# Replacements in an antibody Fv against a DUF2922 protein

The target was a DUF2922 domain-containing protein from Eubacteriales, or one domain of it. Its site comprised strands, a helical segment and a loop bearing hydrophobic and acidic residues.

Target sequence: MDTTKKLIMTFNAEGGKSVNFTIDDPKNDLTELEVINAMNLIIEKNIFCPGEVDLVEAVKAKIVETNSTEYDLK

Starting Fv: VH: QITLKESGPTLVKPTQTLTLTCTVSGFSLTSNLVNWIRQPPGKALEWLGVILPGNLKSYNAAFMSRLTITKDNSKNQVVLTMNNMDPVDTATYYCARAIRVGRRMRIDYWGQGTLVTVSS VL: DIQMTQSPSSLSASVGDRVTITCKASQDIRDYLAWYQQKPGKAPKLLIYDATSLETGVPDRFSGSGYGTDFTFTISSLQPEDIATYFCQQLYDQPLTFGQGTKLEIK

Predicted complex (target, then binder):
């Protein structure tokens, strides 16, 4: 059984745009406060993405877990 | 001299996972961005995603559920992993460097590309 | 997603001709537009960035113009080595999107 996790962080940017950044394989004991602090640091450092916009605020974050099971029938 | 080179399998069966490696030279992954972009035969280029100097990525939403981009700064490698391949994913896959100039991004150097065929 | 529409889809011209290709964005992208040249079996090569700026080492017969939604790429005097597909790309918003390309042939 293969499991992958992604932390997807959603921000509002200038001009009413929505921007996502992803961290693959976040640690299992990640707290809400750690996520909020990370998102605020990303805003403060003004980490640039394609489309040259300033991030304005954190909107939400989610962890997406994908599980897969493969059956080798031969 | 700035170079990027894609390597990996040229034939993948449907449902299998594709892993491609982009080996870079002449610039540092700690200060540059690397994009993955593909071109299906006879069709427009499709942007897959980008990995930033840190551990942040931005993925095209159409591929996000099955796409992971990672890197190893010490090996000068950026790795594309795409799960659950389908014949429609047959394409030439490119890695490409982007630089930030001021607040703008520029994709200035591309690899030669590698054709990946997905068929039974 | 921002759609990029190029015209024409193909073009035949003679050496020395002035060649013009257009690219239209489905929304205002300001000057966040690049033009690439792609020869058969080769990677794309950046020619123009920020709609009008010539990339280093690119011959000055190539130029770009436009702002907002309507953009033009020009080759002032076509050379035999300019046989390629040319396409635009917007870098204004995710996902980054590309025009379908214009195949340029020599008569």
């Amino acid at each position: 059984m293969d499991t992958t996790k992604k932390l997807i962080m959603t921000f509002n940017a200038e001009g009413g745009k929505s921007v996502n950044f992803t961290i693959d394989d976040p640690k299992n004991d990640l707290t809400e406060l750690e996520v909020i602090n990370a998102m605020n640091l990303i805003i403060e450092k003004n980490i640039f993405c394609p489309g040259e916009v300033d991030l304005v605020e954190a909107v939400k974050a989610k962890i997406v877990e994908t599980n897969s099971t493969e059956y080798d029938l031969k | 001299q700035i170079t990027l080179k894609e390597s990996g399998p040229t034939l993948v069966k449907p449902t299998q996972t594709l892993t491609l490696t982009c080996t870079v030279s002449g610039f540092s992954l700690t200060s540059n961005l690397v994009n993955w972009i593909r071109q299906p035969p006879g069709k427009a280029l499709e942007w897959l995603g980008v990995i930033l100097p840190g551990n942040l990525k931005s993925y095209n939403a159409a591929f996000m559920s099955r796409l992971t981009i990672t890197k190893d700064n010490s090996k000068n490698q950026v790795v594309l992993t795409m799960n659950n391949m389908d014949p429609v994913d047959t394409a030439t896959y490119y890695c490409a460097r982007a630089i930030r100039v001021g607040r703008r991004m520029r994709i200035d150097y591309w690899g030669q590309g590698t054709l990946v065929t997905v068929s039974s | 997603d921002i759609q990029m529409t190029q015209s024409p889809s193909s073009l035949s011209a003679s050496v020395g001709d002035r060649v013009t290709i257009t690219c239209k964005a489905s929304q205002d992208i300001r000057d966040y537009l690049a033009w690439y040249q792609q020869k058969p079996g080769k990677a794309p090569k950046l020619l123009i960035y920020d709609a009008t700026s010539l990339e280093t080492g690119v011959p000055d017969r190539f130029s770009g113009s436009g702002y907002g939604t309507d953009f033009t790429f020009t080759i002032s005097s076509l050379q035999p080595e300019d046989i390629a597909t040319y396409f635009c790309q917007q870098l204004y918003d995710q996902p980054l999107t590309f025009g379908q390309g214009t195949k340029l042939e020599i008569k």

Numbering is sequential along each chain, and binder residues are marked heavy or light. All structures and binding changes were predicted computationally, and none was confirmed by measurement.

## Heavy Leu56→Met

Predicted affinity decreased after heavy Leu56→Met, with the starting design as reference. Leucine, in CDR-H2, had rested against target Phe21, Ile23, Ile42 and Ile47. Methionine could not be placed reliably; its flexible, unbranched chain may have fitted this hydrophobic patch less well.

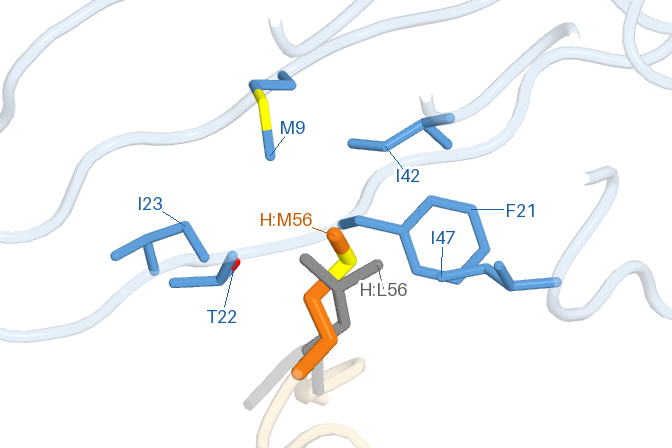
Heavy Leu56→Met, old side chain gray and new orange, with target Phe21, Ile23, Ile42 and Ile47 in blue. Here and below, any dashes link polar atoms that lie close in one sampled model; only those that persist from model to model count as bonds in the text.

## Heavy Tyr59→Asn and light Tyr92→Leu

With heavy Tyr59→Asn and light Tyr92→Leu, engagement was expected to be impaired. Heavy Tyr59 had contacted target Lys6 and Thr22 and hydrogen-bonded to Asp24, while light Tyr92 lay against target Lys17. The new arrangement was uncertain, and losing either ring could have contributed.

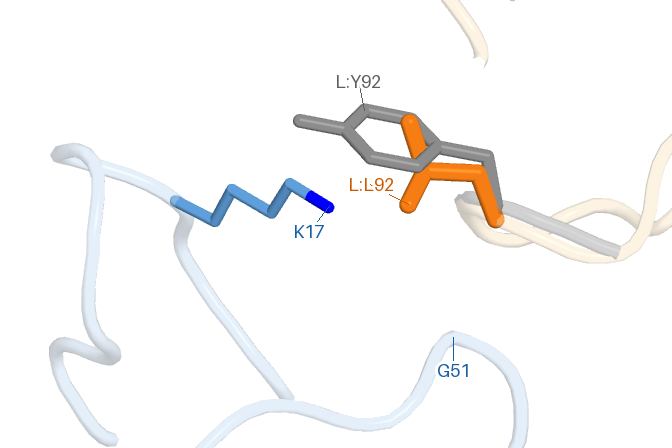
Light Tyr92→Leu, overlaid on the earlier pose beside target Lys17 and Gly51.

## Heavy Arg103→Lys

Heavy Arg103→Lys appeared neutral in the predictions and was not retained. Lysine lost the packing against target Glu52 but kept the salt bridge to Asp54, suggesting that charge mattered most at this CDR-H3 position.

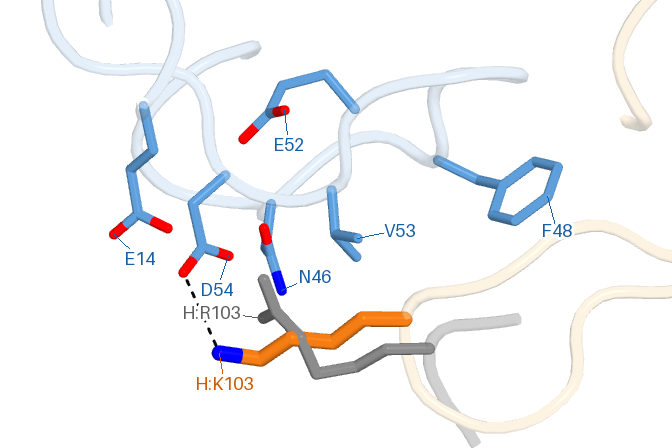
Heavy Arg103→Lys near target Glu52 and Asp54.

## Heavy Arg100→Phe

The computed effect of heavy Arg100→Phe was a reduction in binding. Arginine had leaned on target Phe48. An aromatic ring might suit that neighbour, but no dependable geometry emerged to explain the loss.

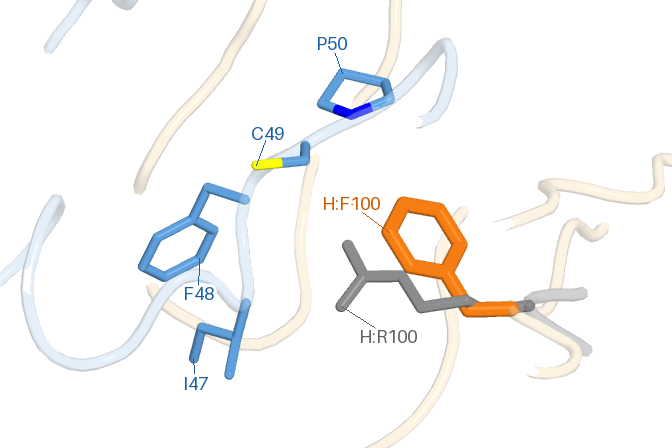
Heavy Arg100→Phe near target Ile47 and Phe48.

## Heavy Leu56→Asn and Arg104→Lys

Heavy Leu56→Asn with Arg104→Lys yielded a much looser predicted binder. Neither new side chain was confidently located. Lysine kept the charge that had paired with target Glu52, so polar asparagine in the hydrophobic patch was the likelier cause.

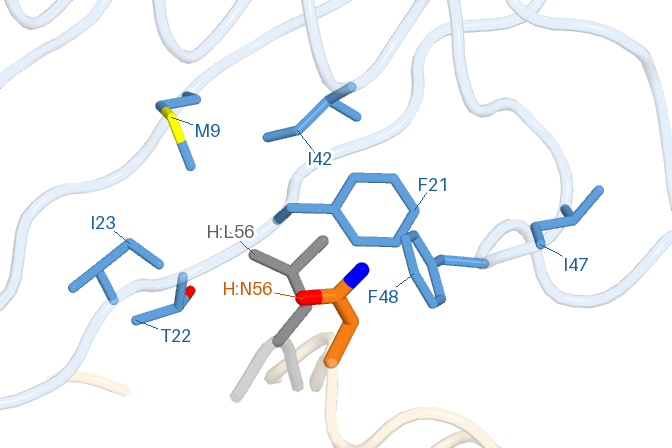
Heavy Leu56→Asn with target Phe21, Ile23, Ile42 and Ile47.

## Heavy Ser58→Asn and light Tyr32→Asn

Modelled affinity increased after heavy Ser58→Asn and light Tyr32→Asn, and this variant became the running best. Heavy Asn58 preserved serine's hydrogen bond to the target Asn20 backbone. Light Asn32 gave up tyrosine's packing and its bond to target Glu52, only grazing Gly51. Elsewhere, heavy Leu52 gained contact with target Phe48, and light Asp31 approached the like-charged target Glu52. These mixed changes did not clearly explain the gain.

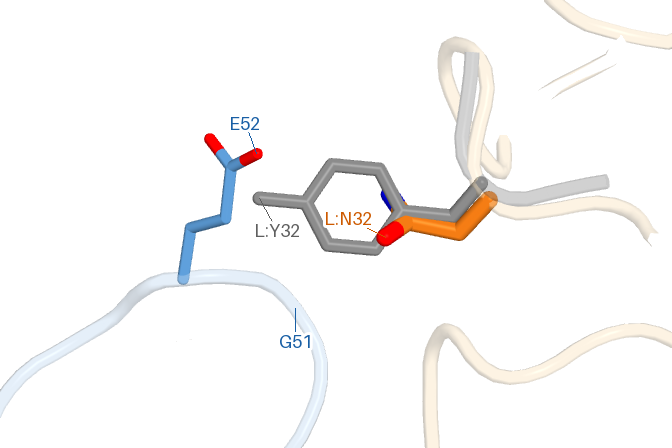
Light Tyr32→Asn beside target Gly51 and Glu52.

## Heavy Leu56→Pro and light Tyr92→Asp

On taking heavy Leu56→Pro and light Tyr92→Asp, the binder was expected to engage far more weakly. The old side chains had met target Ile23 and Ile42, and Lys17 and Gly51, respectively. No reliable pose resulted, but both replacements reduced packing surface, and proline may have distorted CDR-H2.

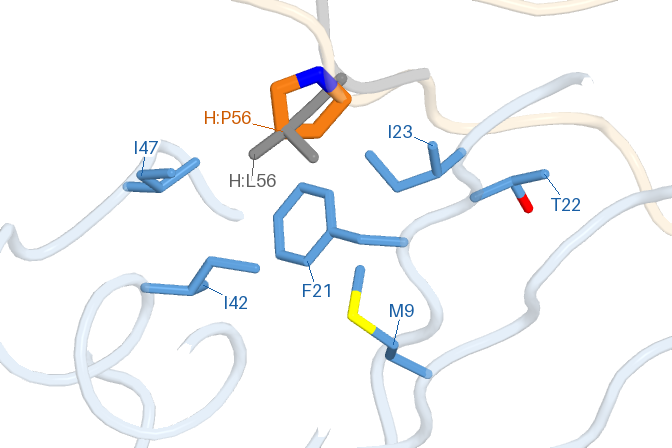
Heavy Leu56→Pro near target Ile23 and Ile42.

## Heavy Leu56→His, Tyr59→Phe, Arg104→Gln and light Leu91→Lys

Heavy Leu56→His, Tyr59→Phe and Arg104→Gln with light Leu91→Lys appeared to compromise predicted binding severely. The heavy replacements put a polar ring at the hydrophobic patch, removed the hydroxyl bonded to target Asp24 and neutralised a partner of Glu52. The light replacement added charge where leucine had skimmed target Pro50 and Gly51. The pose was unresolved, and no single cause was isolated.

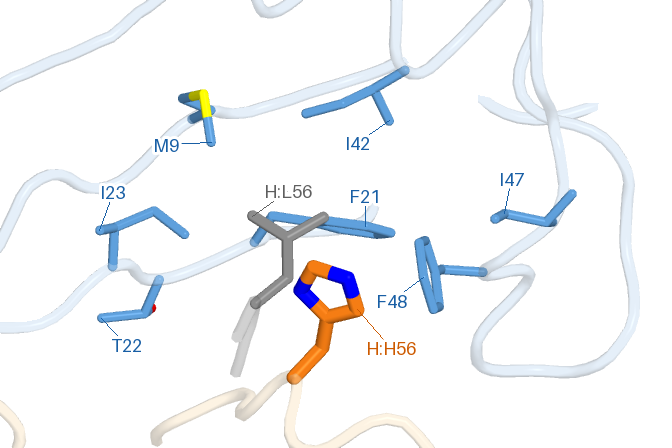
Heavy Leu56→His with target Phe21, Ile23 and Ile42.

## Heavy Tyr59→Lys and Arg103→Thr

The effect of heavy Tyr59→Lys with Arg103→Thr was a large reduction in computed binding. Tyrosine had bonded to target Asp24, and arginine had formed salt bridges with target Glu14 and Asp54. The new contacts were uncertain, but short, neutral threonine could not reproduce those bridges, which may have compounded the loss of tyrosine.

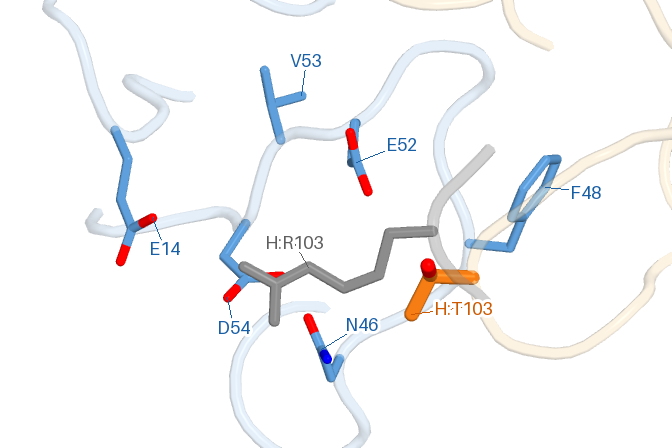
Heavy Arg103→Thr near target Glu14, Glu52 and Asp54.

## Heavy Arg100→Trp, Arg104→Asn, Met105→Leu and light Asn32→Ser

Heavy Arg100→Trp, Arg104→Asn and Met105→Leu with light Asn32→Ser yielded a looser modelled binder. Tryptophan met target Cys49 instead of Asn46 and Phe48, while heavy Asn104 scarcely reached target Glu52. Leucine and serine made no steady contact. Heavy positions 100 and 105 thus both left target Phe48, a plausible source of the loss.

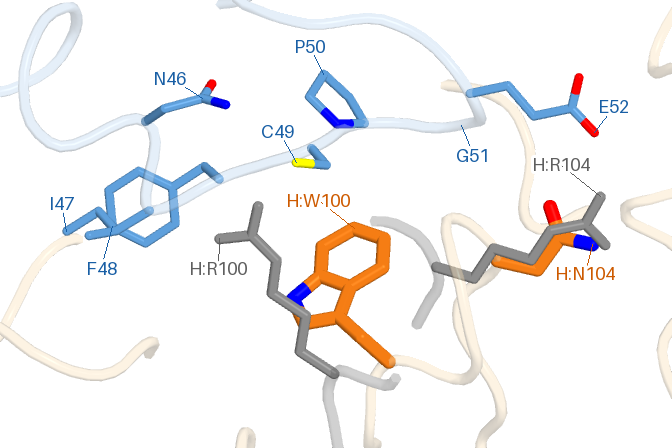
Heavy Arg100→Trp and Arg104→Asn with target Phe48, Cys49 and Glu52.

## Heavy Arg104→Asn

Predicted affinity was maintained after heavy Arg104→Asn alone, leaving the running best unchanged. Asparagine still lay against target Glu52, with a hydrogen bond replacing the salt bridge. Positive charge therefore seemed dispensable here.

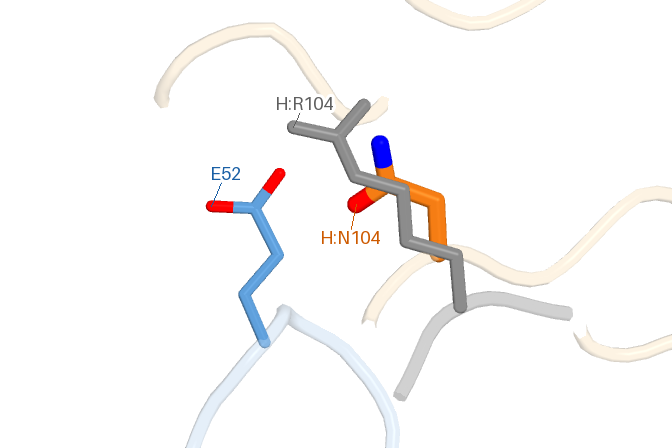
Heavy Arg104→Asn beside target Glu52.

## Light Tyr92→Ala

With light Tyr92→Ala, engagement was expected to be preserved, and the running best stood. Alanine lost the packing on target Lys17 and the contacts with Gly51, but its backbone still bonded to Lys17. This CDR-L3 ring apparently contributed little, which pointed to heavy Tyr59→Asn as the likelier problem in the second variant.

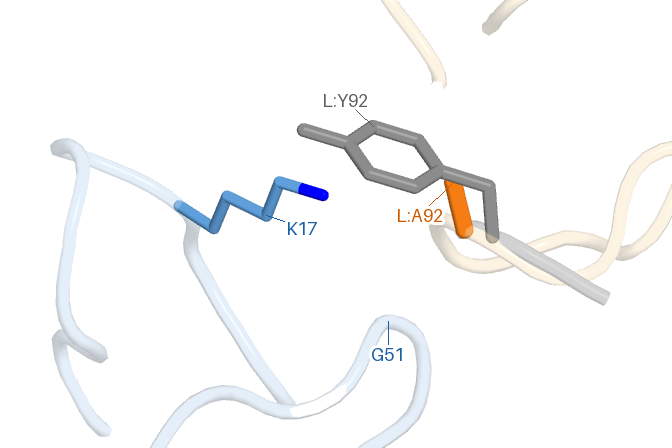
Light Tyr92→Ala near target Lys17 and Gly51.

## Heavy Leu52→Tyr

Heavy Leu52→Tyr appeared to boost predicted binding and was carried forward. Leucine had touched target Phe48, whereas tyrosine reached Phe21 and Ile47 and hydrogen-bonded to the Cys49 backbone. A ring tipped with a hydroxyl probably suited this hydrophobic surface edged by accessible backbone. Nearby, heavy Met105 shifted from target Phe48 to Cys49.

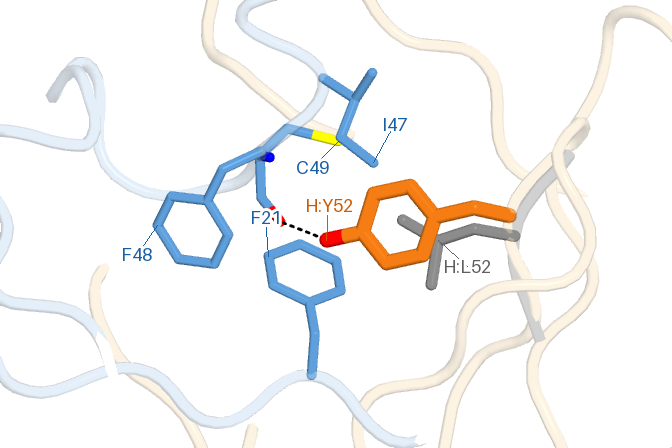
Heavy Leu52→Tyr with target Phe21, Ile47, Phe48 and Cys49.

## Heavy Arg100→Leu

Judged against the running best, heavy Arg100→Leu reduced computed binding. Arginine had bonded to the target Asn46 backbone and contacted Ile47 and Cys49; leucine merely brushed Ile47. Its shorter, nonpolar chain may explain the decline, along with losses elsewhere, including a bond from light Asn32 to target Glu52.

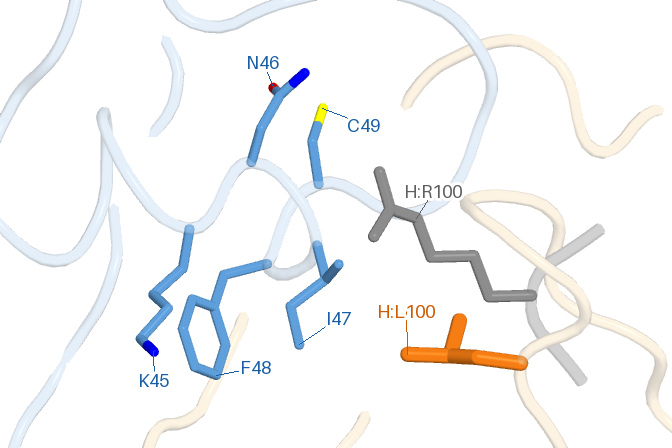
Heavy Arg100→Leu near target Asn46, Ile47 and Cys49.

## Heavy Asn58→Met

Heavy Asn58→Met yielded a tighter predicted binder, which became the running best. Methionine surrendered the bond to the target Asn20 backbone but kept contact with Phe21 and reached Pro50, suggesting that nonpolar packing repaid the loss. Heavy Tyr52 and Arg100 also engaged target Phe48, the arginine leaving its previous partners.

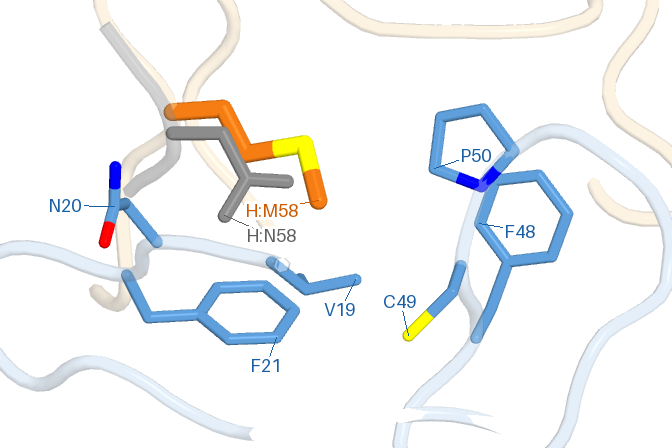
Heavy Asn58→Met with target Asn20, Phe21 and Pro50.

## Heavy Gly54→Arg, Met58→Asn, Arg100→Leu and light Gln94→Phe

Modelled affinity increased after heavy Gly54→Arg, Met58→Asn and Arg100→Leu with light Gln94→Phe, and all were carried forward. Light Phe94 exchanged glutamine's bond to the target Asn20 backbone for packing on Val19 and Pro50. Heavy Asn58 made a complementary trade, leaving target Phe21 and Pro50 to bond with Asn20.

Heavy Leu100 retained contact with target Phe48. Heavy Arg54 lay against target Lys45 despite their like charges, where glycine had lacked a steady partner. Since asparagine and leucine had each fared worse in single comparisons, the new phenylalanine or arginine may have supplied the gain, but neither was tested alone.

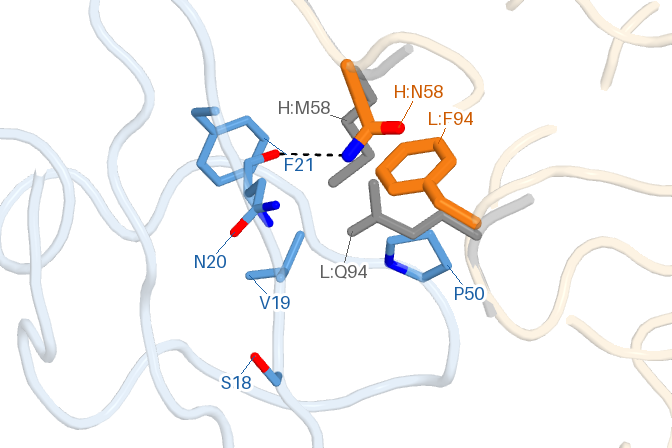
Heavy Met58→Asn and light Gln94→Phe with target Val19, Asn20 and Pro50.

## Heavy Leu56→Met and Met105→Glu

With heavy Leu56→Met and Met105→Glu, engagement was expected to be greatly impaired. Heavy Met56 kept target Ile23 and Ile42 but lost Phe21 and Ile47. Glutamate still met target Phe48, placing a charge against a nonpolar ring, and light Arg30 and Asn32 lost hydrogen bonds to the target loop. The glutamate probably added to the penalty seen with heavy Leu56→Met alone.

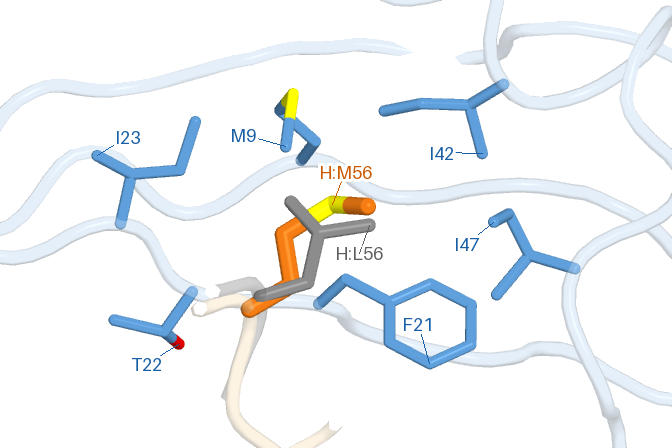
Heavy Leu56→Met with target Phe21, Ile23, Ile42 and Ile47.

## The best design

The overall best carried heavy Leu52→Tyr, Gly54→Arg, Ser58→Asn and Arg100→Leu with light Tyr32→Asn and Gln94→Phe. Its predicted binding was far better than that of the start, and its interface was confidently modelled.

Final Fv: VH: QITLKESGPTLVKPTQTLTLTCTVSGFSLTSNLVNWIRQPPGKALEWLGVIYPRNLKNYNAAFMSRLTITKDNSKNQVVLTMNNMDPVDTATYYCARAILVGRRMRIDYWGQGTLVTVSS VL: DIQMTQSPSSLSASVGDRVTITCKASQDIRDNLAWYQQKPGKAPKLLIYDATSLETGVPDRFSGSGYGTDFTFTISSLQPEDIATYFCQQLYDFPLTFGQGTKLEIK

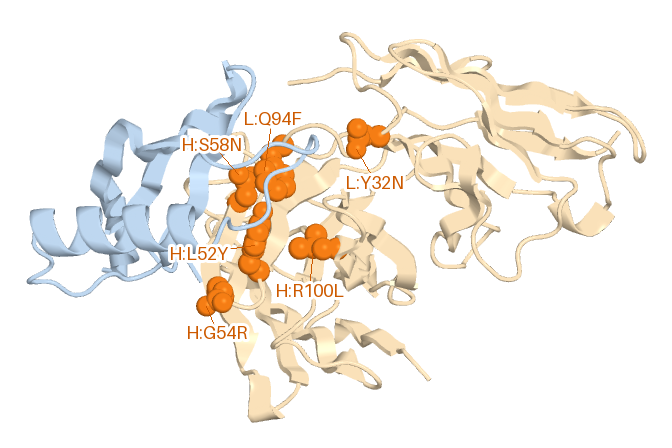
The final complex, with the target pale blue, the binder pale orange and side chains differing from the start as orange spheres.

## What the predictions favored

The predictions favored hydrophobic coverage of target Phe21, Ile23, Ile42, Ile47 and Phe48, supplied by branched heavy Leu56, aromatic Tyr52 and uncharged Met105. Nonpolar contact with target Pro50, from heavy Met58 or light Phe94, also accompanied gains. Heavy position 100 depended on context: arginine outperformed leucine and phenylalanine singly, yet leucine served in the best design.

Around this core, the favored designs kept heavy Lys57 and Tyr59 against target Thr22 and Asp24, and a positive heavy residue 103 facing target Asp54. Heavy position 104 tolerated neutral asparagine, and light position 92 tolerated alanine.

The clearest change to avoid was replacing heavy Leu56, since every such variant lost predicted affinity. Combined replacements also argued, less directly, against removing heavy Tyr59, neutralising heavy Arg103 or placing an acid against target Phe48.